Mutating a nanobody against a universal stress protein

The target is a universal stress protein from a Chloroflexota bacterium.

Target sequence: MFKRILVCLDGSSLAEQILPYVTEQAKQFNSKVVLLQVITRSDAIIASMTATGDPLMMSSQVSFEKIESESEETKAYLSRIAKQMEDAGLDVEHVAIFDPLPGPAIVDHASENKVDLIAIATHGRSGLRRAISGSVADHVIRESHLPILLIRPRE

Starting nanobody, numbered sequentially along the chain: QVQLVETGGGLVQAGGSLRLSCAASGNISRIKLMGWFRQAPGKQRELVAAIHKRGSAVYADSVKGRFTISRDNTKGSVYLQMNSLKPEDTAVYYCAAASLYSTPGEMDYWGRGTQVTVSS

Predicted complex (target, then binder):
Amino acid sequence: MFKRILVCLDGSSLAEQILPYVTEQAKQFNSKVVLLQVITRSDAIIASMTATGDPLMMSSQVSFEKIESESEETKAYLSRIAKQMEDAGLDVEHVAIFDPLPGPAIVDHASENKVDLIAIATHGRSGLRRAISGSVADHVIRESHLPILLIRPRE
Amino acid sequence: QVQLVETGGGLVQAGGSLRLSCAASGNISRIKLMGWFRQAPGKQRELVAAIHKRGSAVYADSVKGRFTISRDNTKGSVYLQMNSLKPEDTAVYYCAAASLYSTPGEMDYWGRGTQVTVSS
Repeated sequence: MFKRILVCLDGSSLAEQILPYVTEQAKQFNSKVVLLQVITRSDAIIASMTATGDPLMMSSQVSFEKIESESEETKAYLSRIAKQMEDAGLDVEHVAIFDPLPGPAIVDHASENKVDLIAIATHGRSGLRRAISGSVADHVIRESHLPILLIRPRE
Repeated sequence: QVQLVETGGGLVQAGGSLRLSCAASGNISRIKLMGWFRQAPGKQRELVAAIHKRGSAVYADSVKGRFTISRDNTKGSVYLQMNSLKPEDTAVYYCAAASLYSTPGEMDYWGRGTQVTVSS
């Protein structure tokens, strides 16, 4: 039970409030921890959704150089968190995923990687430009068909 | 175990257009990203464009506005429409694909490449 815990982060201190609870769960169940952050472009998604009323793969041309910069920053961030948890005795890996839809990305990753618990905050940062929002958490709860460790972070 | 086959390369005059196609076969169900890289003689391989299976695409700044990437998830195919071609676009173009843990710069599978030559 709870052999692989998927932890959803977005670089915010709000989402990070889940980490002590994950640490305790992983210690109790001797779990592998997978830290995940979805890299997305909200401006590209917004333009796609407003321009046609239907998602089109040609609706925006996002710079690879900017996405690559975000990827390097995300990997460095996740590596720091992973190191801290490894120093506490946990078995930790991390992954950065490029996907325009964070909720589906989390559910897909969990399904494809034998995840048996998803840990997620109800939101990360107010203003909703981050990977974790109320709609993302709601999607994961509704669609994952997995046990969820859910926190409401303190602001 | 993914195989990628490029077609559509060739010789074209500056200002012309060319459409590259790439067919993926094998265990393609987990492919998240497909895209195109290019390598000119004496230069490093560089990303041209990549597209997520959900339709989001990224482009090198040098090709934005001229090139369009598209994808057919049912066929496992990716396409690159190249318009307003310049001699600087002359390169071998490689189809690439990435699966589970991928960002656009991290491709797992590569095709053999197809030559594109743009004459002035």

Every structure and outcome here comes from computational prediction, with nothing measured in an assay.

The first candidate is R54S. The binder's Arg54, in CDR2, lies against target Asp99, Pro100 and Leu101 and forms salt bridges with Asp99 and Asp108. For R54S, predicted binding is much lower. No reliable complex emerges, probably because serine has neither the charge nor the reach to pair with those aspartates.

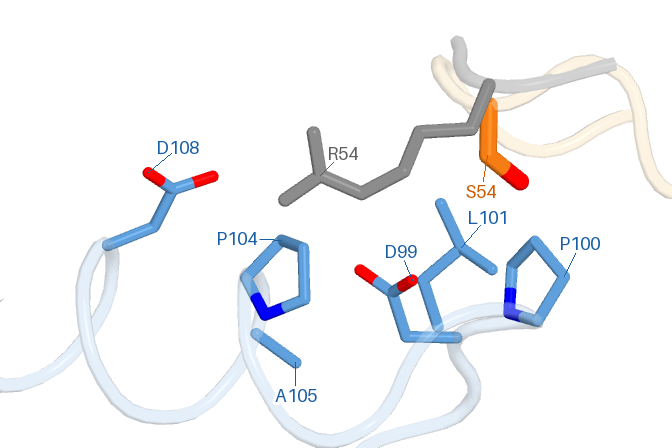
R54S overlaid on the earlier pose, with the old side chain gray, the new one orange and target residues, including Asp99 and Asp108, blue. In every panel, a dashed line is a polar contact in that particular model; the text follows the consensus of the predictions, so the two can differ.

R54H/V58P replaces the same arginine along with CDR2's Val58, which touches target Val62, Phe64 and Phe98. Modelled affinity decreases relative to the starting design, and the binder's placement becomes uncertain. Histidine is mostly uncharged and proline may distort the backbone, so either could be responsible.

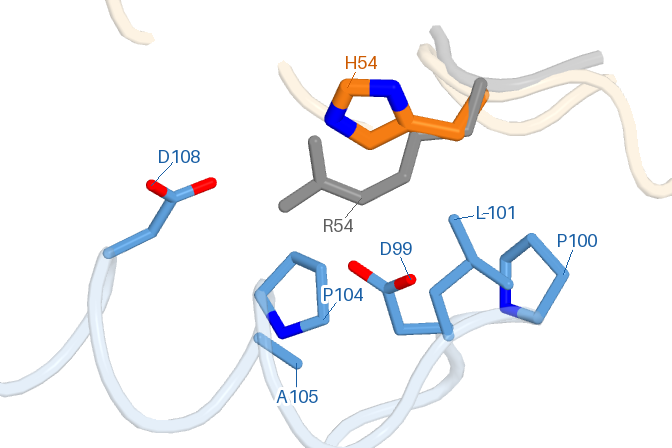
R54H overlaid on the earlier pose, near target Asp99 and Asp108.

L100N/P104S moves to CDR3. Binder Leu100 only grazes target Ile97, His109 and Glu112, while binder Pro104 nestles against target Phe64, Ile67 and Phe98. For predicted binding, the pair is strongly detrimental. There is no dependable pose to inspect. A polar serine may suit that hydrophobic patch poorly, though its effect cannot be separated from the asparagine's.

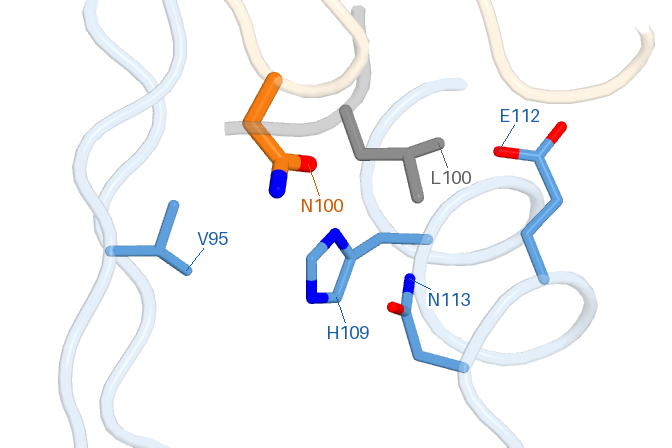
L100N beside target His109 and Glu112.

Y101M changes CDR3's Tyr101, which contacts target Val95 and His109 and hydrogen-bonds to Asn113. The change seems to hurt badly in the prediction, leaving the complex unresolved. Methionine is a poor hydrogen-bonding partner, which may matter beside these polar target residues.

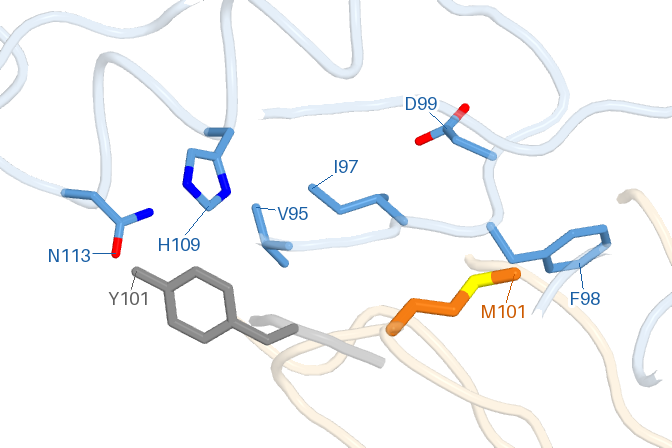
Y101M overlaid on the earlier pose, near target Val95, His109 and Asn113.

In R30E/S56R, the outgoing residues are CDR1's Arg30, against target Glu112, and CDR2's Ser56, against target Pro100. Computed binding drops sharply, with no trustworthy arrangement of the chains. The new glutamate might repel Glu112, the arginine might crowd Pro100, or both.

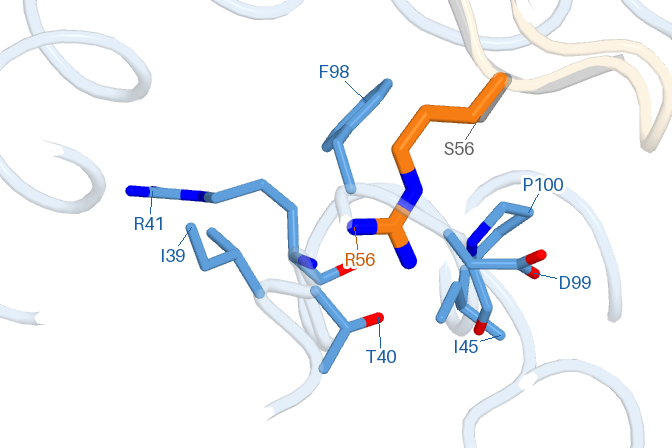
S56R overlaid on the earlier pose, near target Phe98 and Pro100.

R30K/Y101K puts lysines in place of binder Arg30, next to target Glu112, and binder Tyr101, the partner of target Asn113. For this pair, predicted binding is much lower and the pose is uncertain. Position 30 keeps its charge, so suspicion leans toward the new charge at 101, but neither mutation is tested alone.

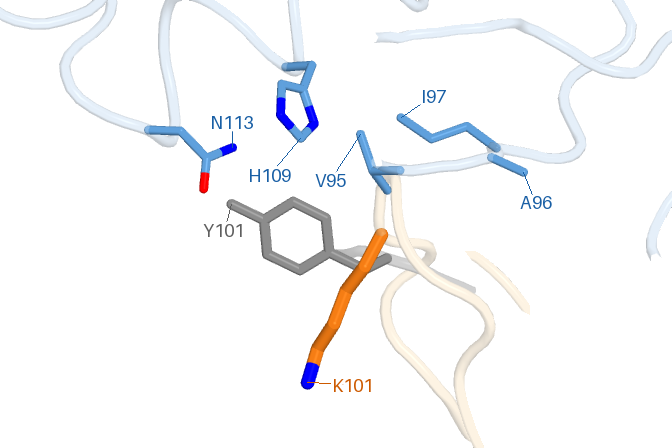
Y101K overlaid on the earlier pose, near target His109 and Asn113.

P104V changes only the CDR3 proline that meets target Phe64, Ile67 and Phe98. Expected affinity falls far below that of the starting design, and the binder finds no convincing position. Valine is also hydrophobic, which suggests that proline's ring shape or its restraint on the loop is what counts.

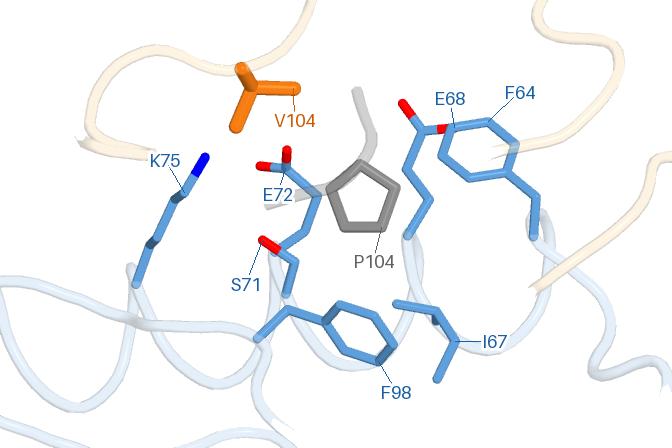
P104V overlaid on the earlier pose, near target Phe64, Ile67 and Phe98.

T103F enlarges CDR3's Thr103, which rests against target Ser71. For modelled binding, the mutation is detrimental. Its contacts cannot be read reliably, but an aromatic ring may be too bulky beside this target helix.

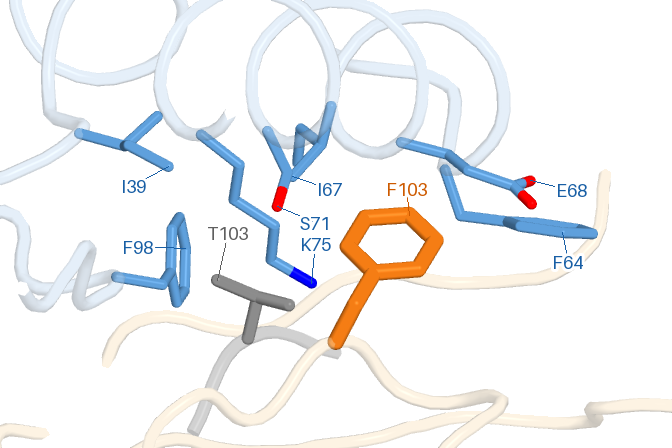
T103F beside target Ile67, Glu68 and Ser71.

S102G/G105S alters two lightly engaged CDR3 residues: Ser102 brushes target Ala96, Ile97 and Phe98, and Gly105 brushes target Phe64. The change seems to help greatly in the prediction, and this becomes the best design so far. Gly102 makes a backbone-to-backbone hydrogen bond with target Phe98, while Ser105 presses against Phe64 and hydrogen-bonds to target Glu68. Binder Lys32 loses its salt bridge to target Asp108. Glycine may let the loop approach the target strand while serine ties it to the helix, though the credit belongs to the pair.

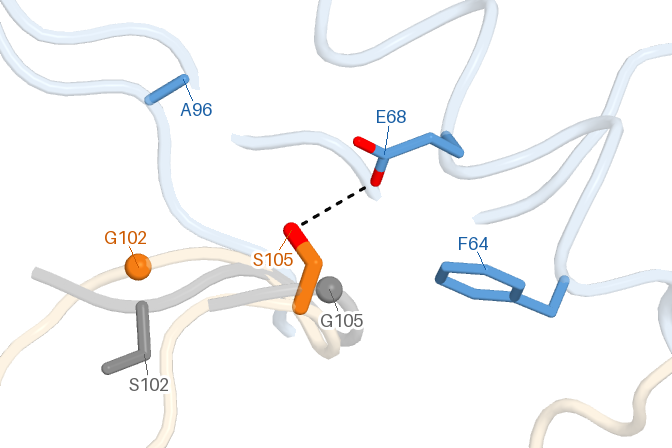
S102G/G105S with target Phe64, Glu68 and Ala96.

On that new background comes L33F/H52S. CDR1's Leu33 touches target Phe98, and CDR2's His52 touches target Phe98, Asp99 and Pro100, hydrogen-bonding to Asp99. Given these mutations, predicted binding drops. Phe33 still meets Phe98, but Ser52 makes no lasting contact, and binder Arg54 and Tyr101 lose some packing. A new hydrogen bond from binder Arg30 to the backbone of target Glu112 apparently does not compensate. Losing the histidine is a plausible cause, although the larger Phe33 could contribute.

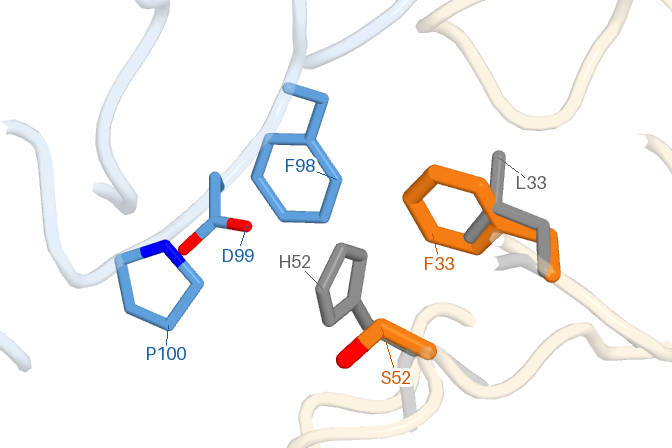
L33F/H52S with target Phe98, Asp99 and Pro100.

T103R/P104Y replaces binder Thr103, beside target Ser71, and binder Pro104, on the hydrophobic patch around target Phe64. For this candidate, computed binding is much lower. No clear pose is found, and the result fits the earlier hints that this stretch of CDR3 needs compact residues.

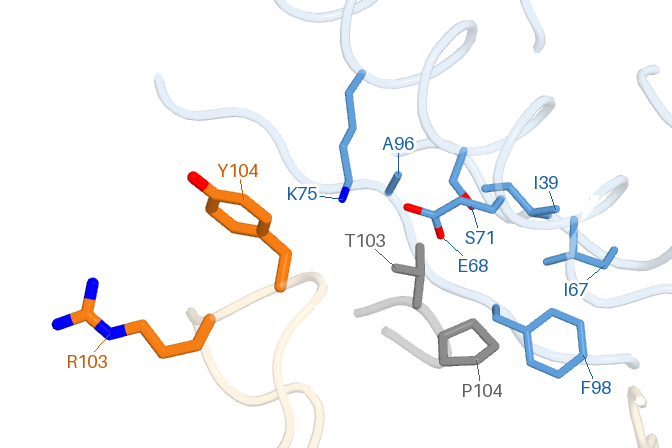
T103R/P104Y overlaid on the earlier pose, near target Ile67, Ser71 and Phe98.

S56A removes the hydroxyl from CDR2's Ser56, which now touches target Phe98 as well as Pro100. Predicted affinity increases relative to the best design so far, and the mutation is kept. Ala56 has the same neighbours, so the contacts alone do not explain the gain. A small nonpolar side chain may simply suit those two rings better.

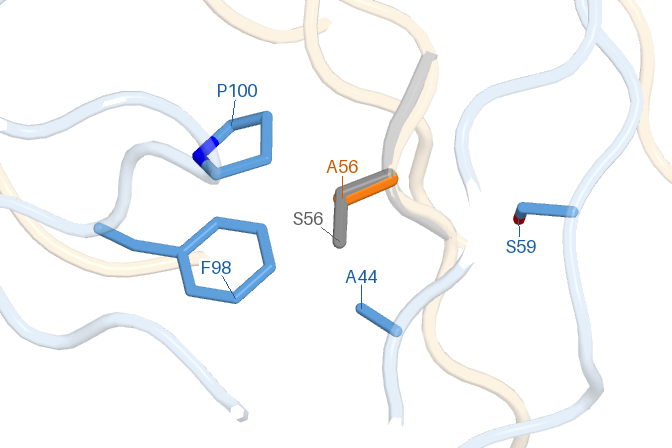
S56A near target Phe98 and Pro100, with the old binder overlaid on the new pose.

R54N returns to binder Arg54, which still bridges target Asp99 and Asp108. For predicted binding, the swap is strongly detrimental, and no credible complex results. Like serine and histidine, asparagine is polar but lacks a long, positively charged side chain, which is probably what this site needs.

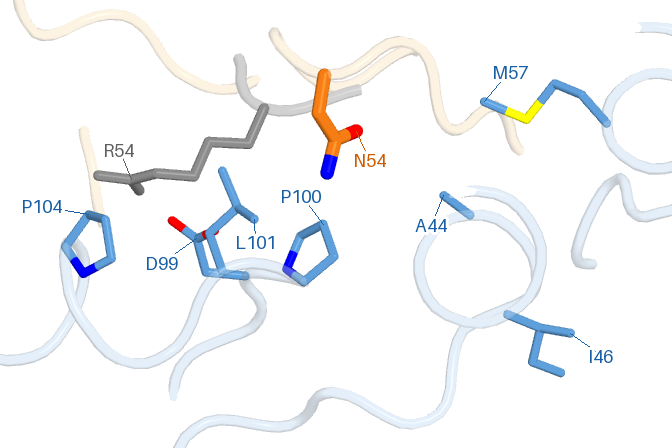
R54N with target Asp99, Pro100 and Leu101.

Y101Q revisits binder Tyr101, which now lies against target Ile97, Asp108, His109 and Glu112, hydrogen-bonding to Glu112 and the His109 backbone. The change seems to help modelled binding and is carried forward. Gln101 stays against Ile97 and His109 and hydrogen-bonds to His109 and the backbone of target Ala105. Elsewhere, binder Lys64 gains contact with target Ser63. An uncharged hydrogen-bonding group, which methionine and lysine lack, may matter more than a ring, although those two were tried before the neighbouring loop residues changed.

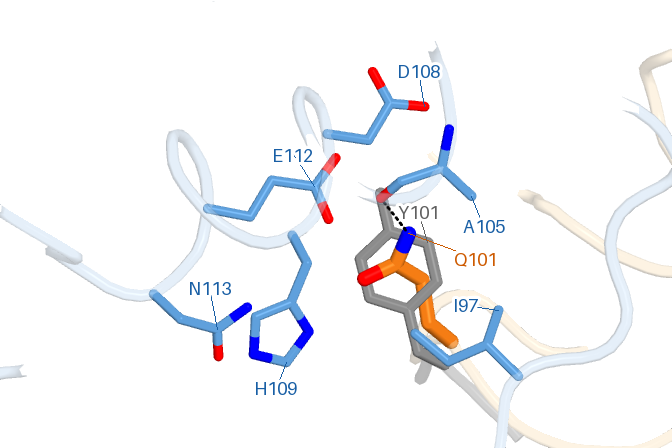
Y101Q with target Ile97, Ala105 and His109.

G102L adds a side chain to binder Gly102, whose backbone pairs with that of target Phe98. Given this mutation, predicted binding drops steeply. Leu102 touches target Ile97 and binder Arg30 gains contact with target Glu112, but the backbone bond to Phe98 disappears. Binder Gln101 also loses its bond to target Ala105, and binder Thr103 its contact with target Ala96. The leucine probably pushes the loop away from the strand.

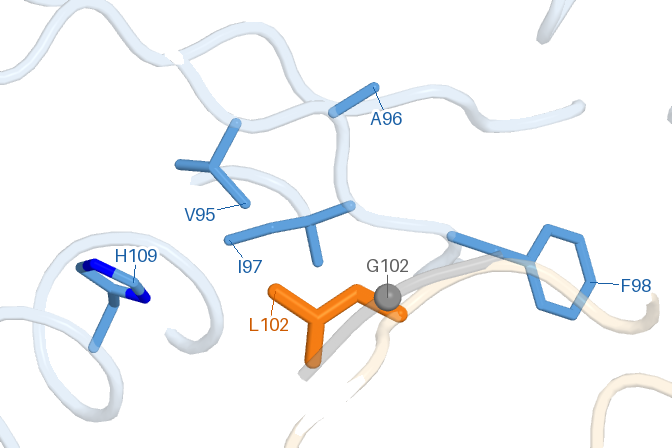
G102L with target Ala96, Ile97 and Phe98.

The best design overall is S56A/Y101Q/S102G/G105S, which has a confidently modelled interface and is predicted to bind far better than the start.

Final sequence: QVQLVETGGGLVQAGGSLRLSCAASGNISRIKLMGWFRQAPGKQRELVAAIHKRGAAVYADSVKGRFTISRDNTKGSVYLQMNSLKPEDTAVYYCAAASLQGTPSEMDYWGRGTQVTVSS

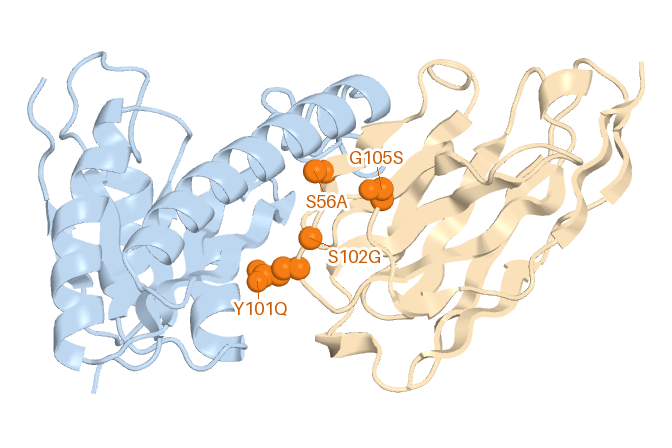
The final complex, with the target pale blue, the binder pale orange and side chains that differ from the start as orange spheres.

Against this target, the predictions favor a binder that surrounds target Phe98 closely and pairs with the acidic residues nearby. In CDR2, that means a long, positive arginine at 54 for target Asp99 and Asp108, and a small nonpolar alanine at 56. Binder His52 and Val58 look worth keeping, though each was changed only alongside another residue.

In CDR3, they favor an uncharged hydrogen-bonding residue at 101, with glutamine the best tried, and glycine at 102 for backbone pairing, together with serine at 105 facing target Glu68. A compact threonine suits 103, and proline at 104 fits the patch of target Phe64, Ile67 and Phe98. The predictions argue against removing the charge at binder position 54, replacing that proline, or adding bulk at 102 or 103.